The target is the replicative helicase inhibitor G39P N-terminal domain-containing protein from an unclassified Clostridium.

Target sequence: MNKEVFKEQMDILLIAYPNWRIKETDPTTMKVWYESLTENGFNDDNFPKVVKAYMTKECLPPTIASLIDCKKRNGLYEKKKPKLNFVYRDL

Starting nanobody, numbered sequentially along the chain: QVQLVESGGGLVRPGGSLRLSCAASGSSIKNLIMGWYRQAPGKQRELVARIFTNGITNYADSVKGRFTISRDNAKNAVYLQMNSLKPEDTAVYYCNAIDASSGREDYWGQGTQVTVSS

Co-folded model of the target and the binder:
Amino acid sequence: MNKEVFKEQMDILLIAYPNWRIKETDPTTMKVWYESLTENGFNDDNFPKVVKAYMTKECLPPTIASLIDCKKRNGLYEKKKPKLNFVYRDL
Amino acid sequence: QVQLVESGGGLVRPGGSLRLSCAASGSSIKNLIMGWYRQAPGKQRELVARIFTNGITNYADSVKGRFTISRDNAKNAVYLQMNSLKPEDTAVYYCNAIDASSGREDYWGQGTQVTVSS
Repeated sequence: MNKEVFKEQMDILLIAYPNWRIKETDPTTMKVWYESLTENGFNDDNFPKVVKAYMTKECLPPTIASLIDCKKRNGLYEKKKPKLNFVYRDL
Repeated sequence: QVQLVESGGGLVRPGGSLRLSCAASGSSIKNLIMGWYRQAPGKQRELVARIFTNGITNYADSVKGRFTISRDNAKNAVYLQMNSLKPEDTAVYYCNAIDASSGREDYWGQGTQVTVSS
């Protein structure tokens, strides 16, 4: 995931959830969030969509787990390369 | 840098309507979080409505169902439709812009007076 997209979406969430007790100025905290979200299939395409979906439904500030759950509930997985059909694989 | 200029304020009777406009110049608002704040005499400035870049809106409880924020990125403008106005809505209304990508730097307009009185 692009770090600029990550930062923009995190700042949107920080403004949307003013009672969020995240150490936003701590580089280690933000590195953990960035790495954890990236390792769980968040990318430049799906992370903004998950943030929008989360803000539509949830009144509580996010956690890494609640964003992952939101991604799963909304089917917002990373795109995979289409598999070749059986004919192409036999060739 | 963005400059914000509010307009559309005035005197209106209770139950009336006003539409505030915020014209932006110097930069596009398409990547800015836009909002309206108000300040009554002797009170702290309070958030009225906010519209995020993704289209999600937030409203103060006191204005929900009566006020509607909207944005027009093509006209570089933000609006506040105020219906069913009450004397308690009397305040100076300020437009605000937040750049979420640059450490949440914000910009303010000069304000426009709204007076709701019989």

All structures and changes in binding here come from prediction, not measurement.

Round 1. True or false: with D99I, the binder holds the target less well than the starting design does.

Prediction: False; it binds better. Neither Asp99 nor Ile99 in CDR3 makes steady contact with the target, but nearby Ser101 now packs against target Glu8. The benefit may be indirect, through the shape of the loop or the removal of a negative charge. This becomes the working design.

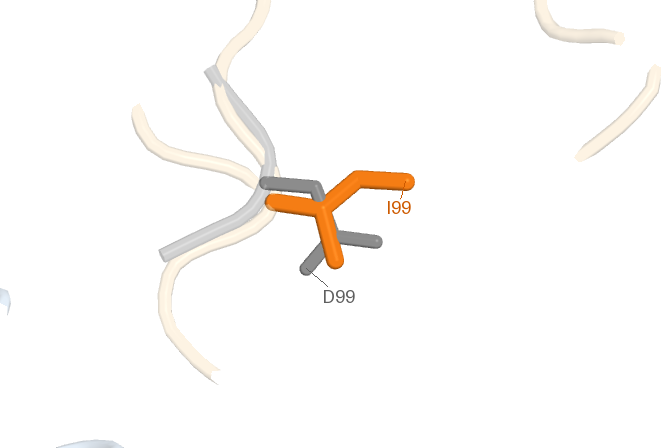
D99I, with the old side chain in gray and the new in orange; target residues, blue in the close-ups, are too distant to appear here. In every panel, a dashed line is a polar contact in that particular model; a bond that most other predictions lack is treated as absent in the text.

Round 2. Is A100Y+R104I likely to strengthen binding?

Prediction: No, it probably weakens it greatly, and no reliable pose emerges. In the working design, CDR3's Ala100 grazes target Glu8, Asp11 and Ile12, while Arg104 packs on Asp11 and Ile15 and forms salt bridges with Asp11 and Glu24. Isoleucine cannot make those bridges, and tyrosine adds bulk, though the two effects are not separated here. Both edits are dropped.

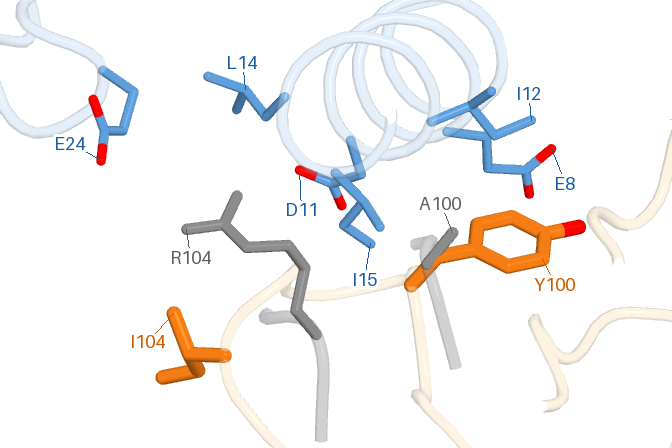
A100Y+R104I beside target Glu8, Asp11, Ile12, Leu14, Ile15 and Glu24.

Round 3. Is binding lost with R104N?

Prediction: Yes, it declines sharply, leaving the binder's placement uncertain. Asparagine is polar but short and neutral, so it probably cannot replace arginine's reach and charge between target Asp11 and Glu24. Arg104 stays.

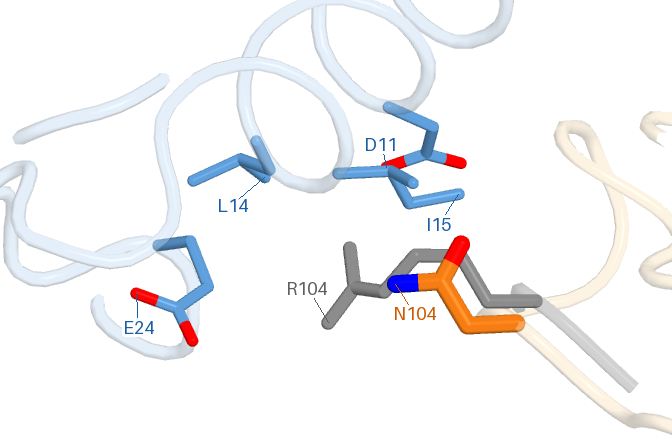
R104N with target Asp11, Leu14, Ile15 and Glu24.

Round 4. Would you expect F52L+T53L+I98V to hurt the interaction?

Prediction: Yes, it likely hurts it badly, and no dependable pose is found. CDR2's Phe52 normally covers a hydrophobic patch of target Ile12, Ile15, Ala16 and Met55. Its neighbor Thr53 brushes Ile12, and CDR3's Ile98 rests on Ile15. Shrinking Phe52 and Ile98 could leave this patch poorly filled, but no single edit can be blamed. None is kept.

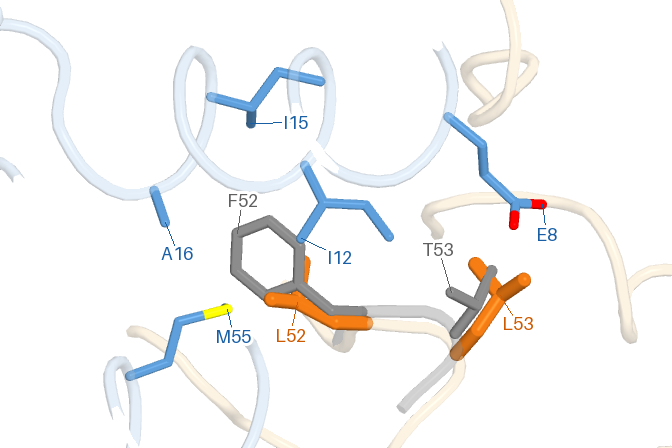
F52L+T53L, overlaid on the earlier pose, with target Glu8, Ile12, Ile15, Ala16 and Met55.

Round 5. True or false: with T53F, the binder no longer binds as well as the working design.

Prediction: True; it binds far less well and has no clear pose. Thr53 makes only glancing contact with target Ile12, and a large, rigid ring may not fit at this edge of the interface. Thr53 stays.

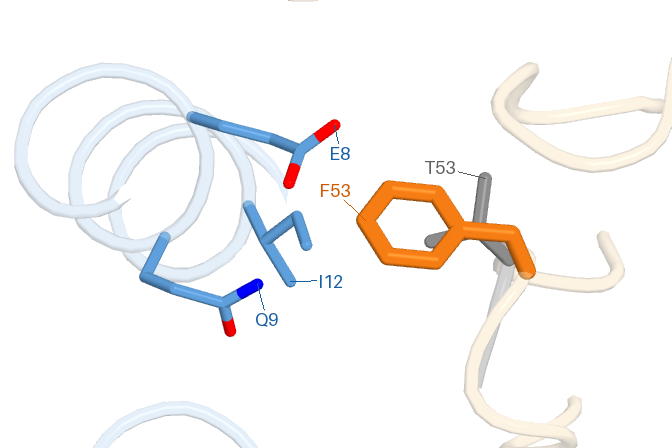
T53F near target Glu8, Gln9 and Ile12.

Round 6. Is S101R+R104K likely to improve binding?

Prediction: No, it probably weakens it, and the pose becomes uncertain. The edits replace Ser101, which packs on target Glu8, and Arg104, which bridges Asp11 and Glu24. Lysine keeps the charge but may be less able than arginine's broad guanidinium group to engage both acids. Arg101 could also contribute to the decline. The pair is discarded.

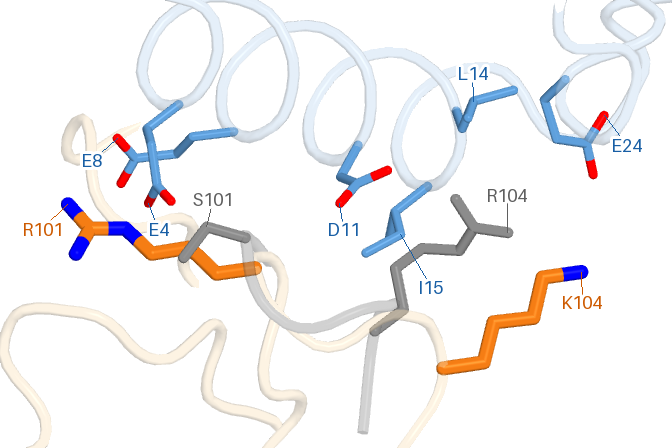
S101R+R104K with target Glu4, Glu8, Asp11, Leu14, Ile15 and Glu24.

Round 7. Does binding fall with R104I alone?

Prediction: Yes, steeply, with no trustworthy pose. This edit is therefore enough to account for round 2, leaving the effect of Tyr100 unknown. Neither a polar nor a hydrophobic neutral residue replaces Arg104, which suggests that its salt bridges to target Asp11 and Glu24 anchor this design. It stays.

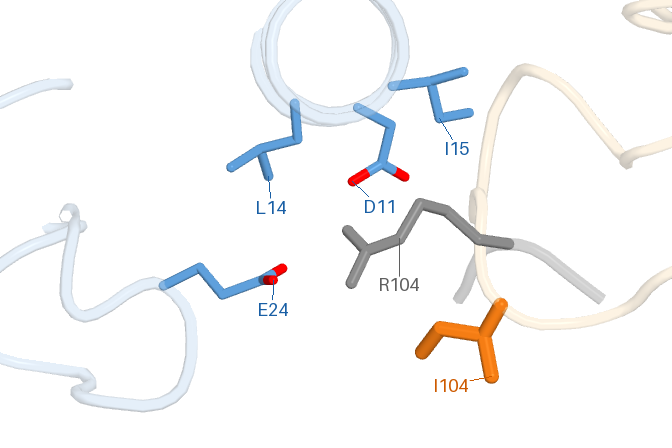
R104I, overlaid on the earlier pose, with target Asp11, Leu14, Ile15 and Glu24.

Round 8. Could you say whether N58L+I98V+G103T is likely to harm the interaction?

Prediction: Yes, it likely does great harm, and the binder cannot be placed reliably. CDR2's Asn58 has no steady target contact, Ile98 packs on target Ile15, and CDR3's Gly103 just grazes Asp11. Valine may shorten the reach to Ile15, and threonine may restrict a turn that glycine allows. The cause is unresolved, and all three are dropped.

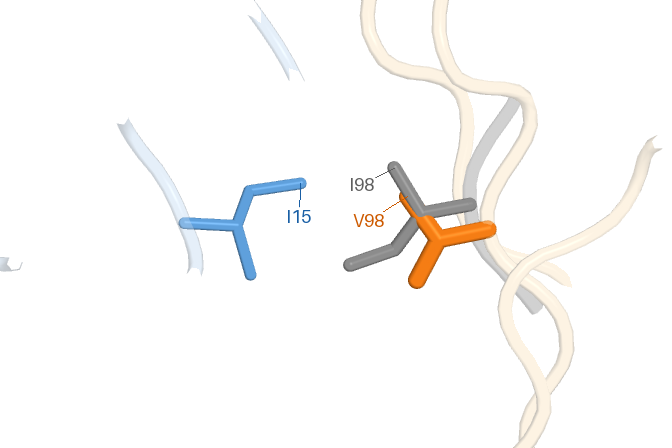
I98V beside target Ile15.

Round 9. True or false: R50Q+I56V+S101D leaves the binder weaker than the working design.

Prediction: True, much weaker, with no settled pose. In CDR2, Arg50 packs on target Ile15, and Ile56 on target Lys52 and Met55. Both edits shorten these side chains, while Asp101 puts an acid where serine meets target Glu8. Charge repulsion is plausible but is not tested separately. The working design is unchanged.

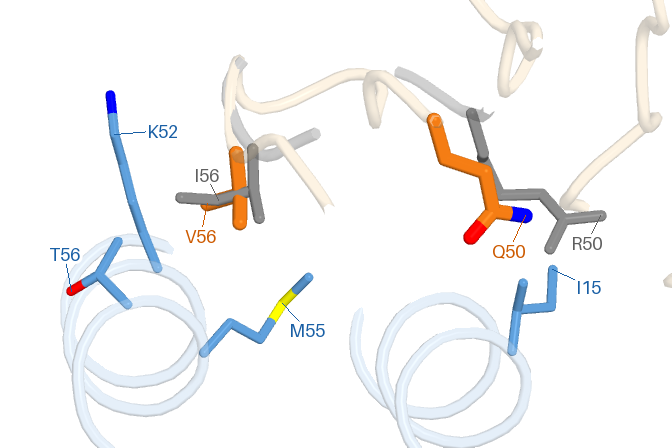
R50Q+I56V with target Ile15, Lys52, Met55 and Thr56.

Round 10. Is F52L+I98M likely to tighten binding?

Prediction: No, it probably loosens it a great deal, and no convincing pose remains. Phe52 and Ile98 both pack on target Ile15, with Phe52 also reaching Ile12, Ala16 and Met55. Their replacements are still hydrophobic, so shape probably matters here, although either edit could be responsible. Neither is kept.

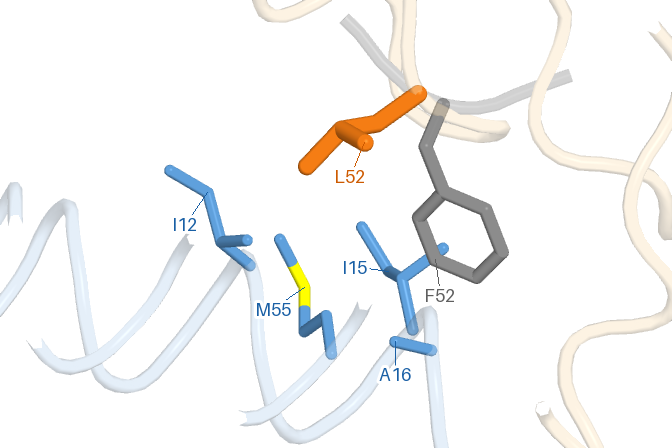
F52L against target Ile12, Ile15, Ala16 and Met55.

Round 11. Is binding lost with I29S+I56V+A100R?

Prediction: No, it is gained. Where Ala100 only skimmed the surface, Arg100 packs on target Asp11, Leu14 and Ile15 and forms salt bridges with Asp11 and Glu24. Val56 keeps the contacts with target Lys52 and Met55, and CDR1 position 29 has no steady contact before or after.

Elsewhere, binder Ile33 settles onto Ile15, while Phe52 loses its packing on Ile12, Asn54 on target Lys52, and Ser101 on Glu8. Arginine's long stem and charged tip suit this mix of hydrophobic and acidic residues, but the gain belongs to the three edits together. All enter the working design.

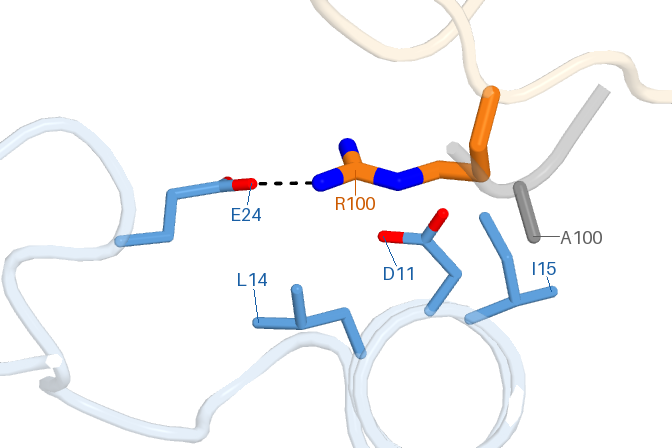
A100R with target Asp11, Leu14, Ile15 and Glu24, the old binder overlaid on the new pose.

Round 12. Should we expect T53L to hurt the interaction?

Prediction: No, it probably stays about the same. Leu53 packs on target Glu8 and Ile12, where threonine only brushed Ile12. Binder Leu32 also gains contact with Asp11 and Ile15, and Asn54 with Ile12. Leucine seems to fit where phenylalanine, in an earlier design, did not, yet the extra contacts bring no clear benefit. The edit is not adopted.

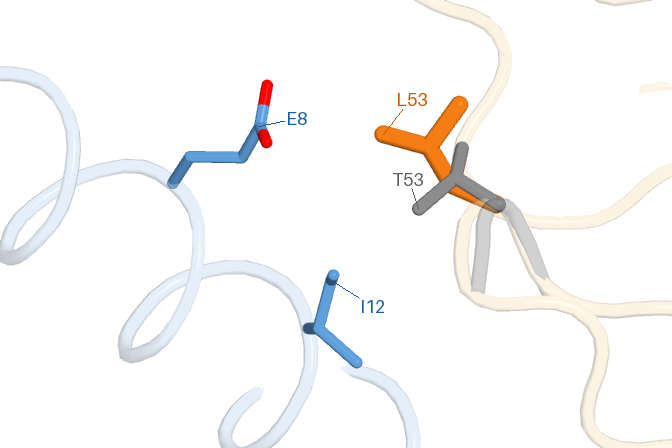
T53L beside target Glu8 and Ile12.

Round 13. True or false: with F52K+V56W, the binder falls short of the working design.

Prediction: True; it binds far less well, with no reliable pose. Lysine brings a charge to where binder Phe52 covers target Ile15, Ala16 and Met55. Tryptophan adds considerable bulk where Val56 meets target Lys52 and Met55. Either could disrupt the packing, and both are dropped.

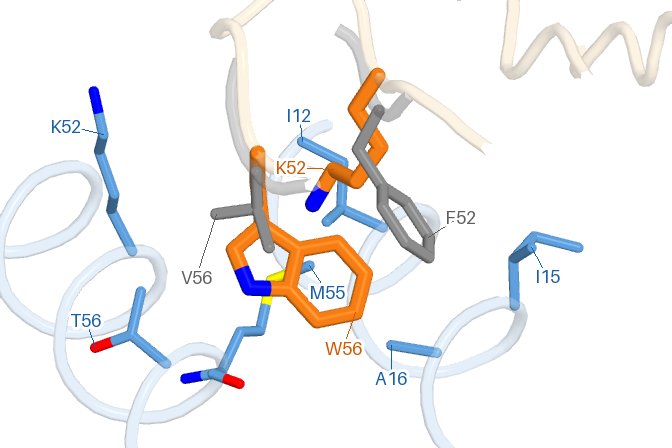
F52K+V56W, overlaid on the earlier pose, with target Ile12, Ile15, Ala16, Lys52, Met55 and Thr56.

Round 14. Is S101K+E105K likely to strengthen binding?

Prediction: Yes, likely. The contacts do not explain why: Ser101 only grazes target Lys7, Glu105 has no steady partner, and neither new lysine finds one. A more positive CDR3 may be drawn toward the target's acidic residues at longer range. Both edits are carried forward.

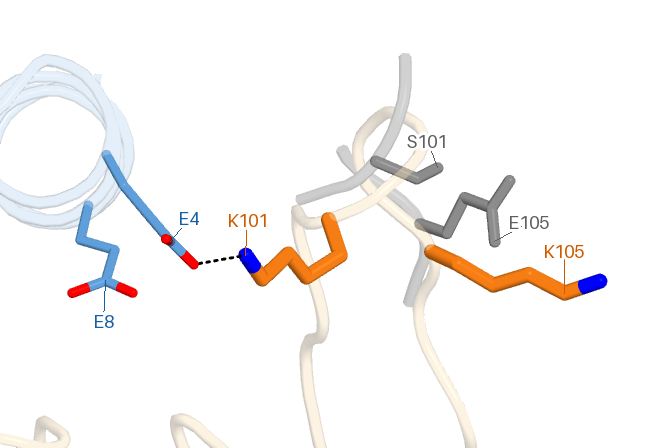
S101K+E105K with target Glu4 and Glu8.

Round 15. Does I33L cost any binding?

Prediction: No, binding improves. This CDR1 position packs on target Ile15 as either isoleucine or leucine. Around it, binder Lys30 gains packing and a salt bridge with Glu8, Leu32 gains packing on Asp11, and Arg50 loses contact with Ile15. Leucine's different branching may let CDR1 sit more snugly against the target helix. Leu33 joins the working design.

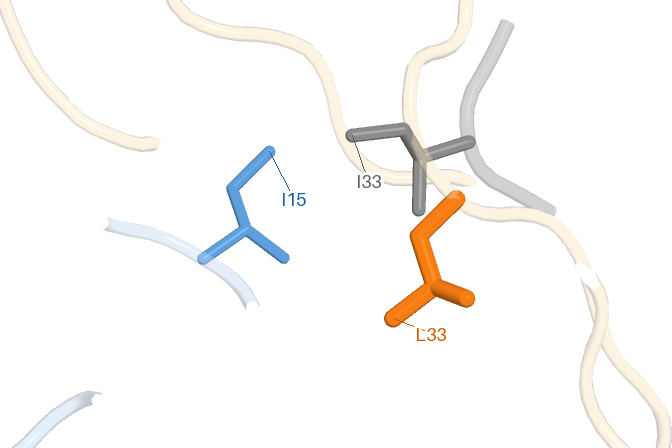
I33L against target Ile15.

Round 16. Could you tell whether N54P is likely to hurt the interaction?

Prediction: Yes, it likely hurts it severely, and the pose is no longer clear. CDR2's Asn54 makes a backbone hydrogen bond with target Lys52. Proline restricts backbone angles and lacks an amide hydrogen, so it may distort the turn that presents this bond. Asn54 stays.

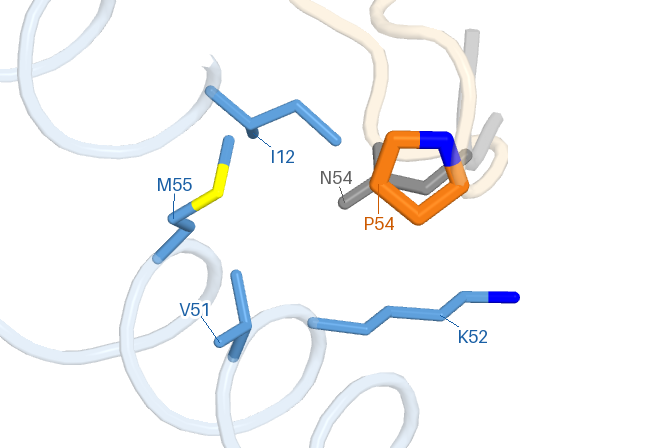
N54P among target Ile12, Val51, Lys52 and Met55.

Round 17. True or false: with R100A, the binder no longer matches the working design.

Prediction: False; it binds about as well. Alanine gives up Arg100's packing and both salt bridges, and merely grazes target Asp11. However, binder Arg104 picks up packing and a salt bridge with Asp11, and Thr53 packs on Ile12. The two arginines appear able to share one job, which would explain why Arg104 was so sensitive while position 100 held no arginine. With no gain from the edit, Arg100 stays.

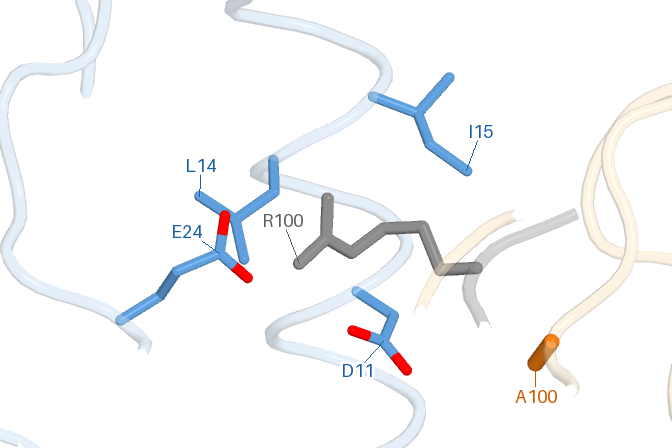
R100A with target Asp11, Leu14, Ile15 and Glu24.

Round 18. Is T53L+S102G likely to make binding stronger?

Prediction: Yes, likely. Leu53 packs on target Glu8 in place of threonine's light touch on Ile12, while binder Lys30 loses its packing on Glu8 but keeps the salt bridge. CDR3 position 102 has no steady contact as serine or glycine. T53L alone was neutral in round 12, so the gain could reflect glycine's flexibility, the edits adopted since, or the combination. Both are kept.

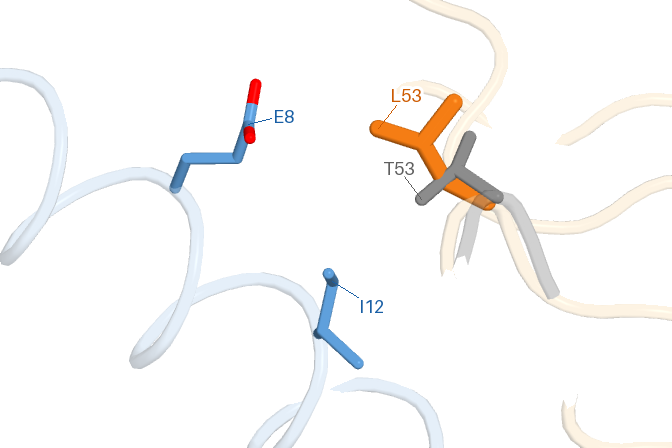
T53L with target Glu8 and Ile12.

The best design overall carries I29S+I33L+T53L+I56V+D99I+A100R+S101K+S102G+E105K. It is predicted to bind far better than the start, with a confidently modelled interface.

Final sequence: QVQLVESGGGLVRPGGSLRLSCAASGSSSKNLLMGWYRQAPGKQRELVARIFLNGVTNYADSVKGRFTISRDNAKNAVYLQMNSLKPEDTAVYYCNAIIRKGGRKDYWGQGTQVTVSS

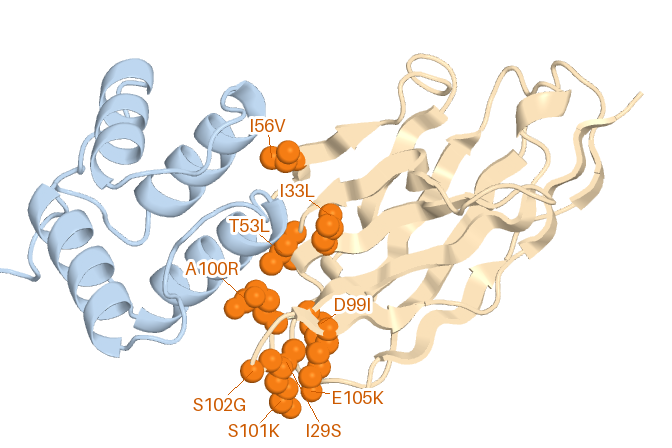
The final complex, with the target in pale blue, the binder in pale orange and side chains that differ from the start as orange spheres.

The predictions favor a binder that surrounds target Ile15 with well-fitted hydrophobic side chains, here Leu32, Leu33, Phe52 and Ile98. Phe52 extends this cover to target Ala16 and Met55, and every variant replacing Phe52 or Ile98 fares much worse, though always alongside other edits. A modest aliphatic residue at binder position 56 suits target Lys52 and Met55, while Asn54 packs on Ile12 and keeps a backbone hydrogen bond to Lys52.

The predictions also favor positive charge facing the target's acids: a CDR3 arginine, at 100 or 104, for Asp11 and Glu24, and Lys30 for Glu8, where Leu53 also packs. Removing acids from CDR3 accompanies predicted gains even without direct contact. The changes to avoid are removing the only arginine that reaches Asp11 and Glu24, placing phenylalanine at 53 or proline at 54, and, less certainly, putting a charge at 52 or a bulky ring at 56.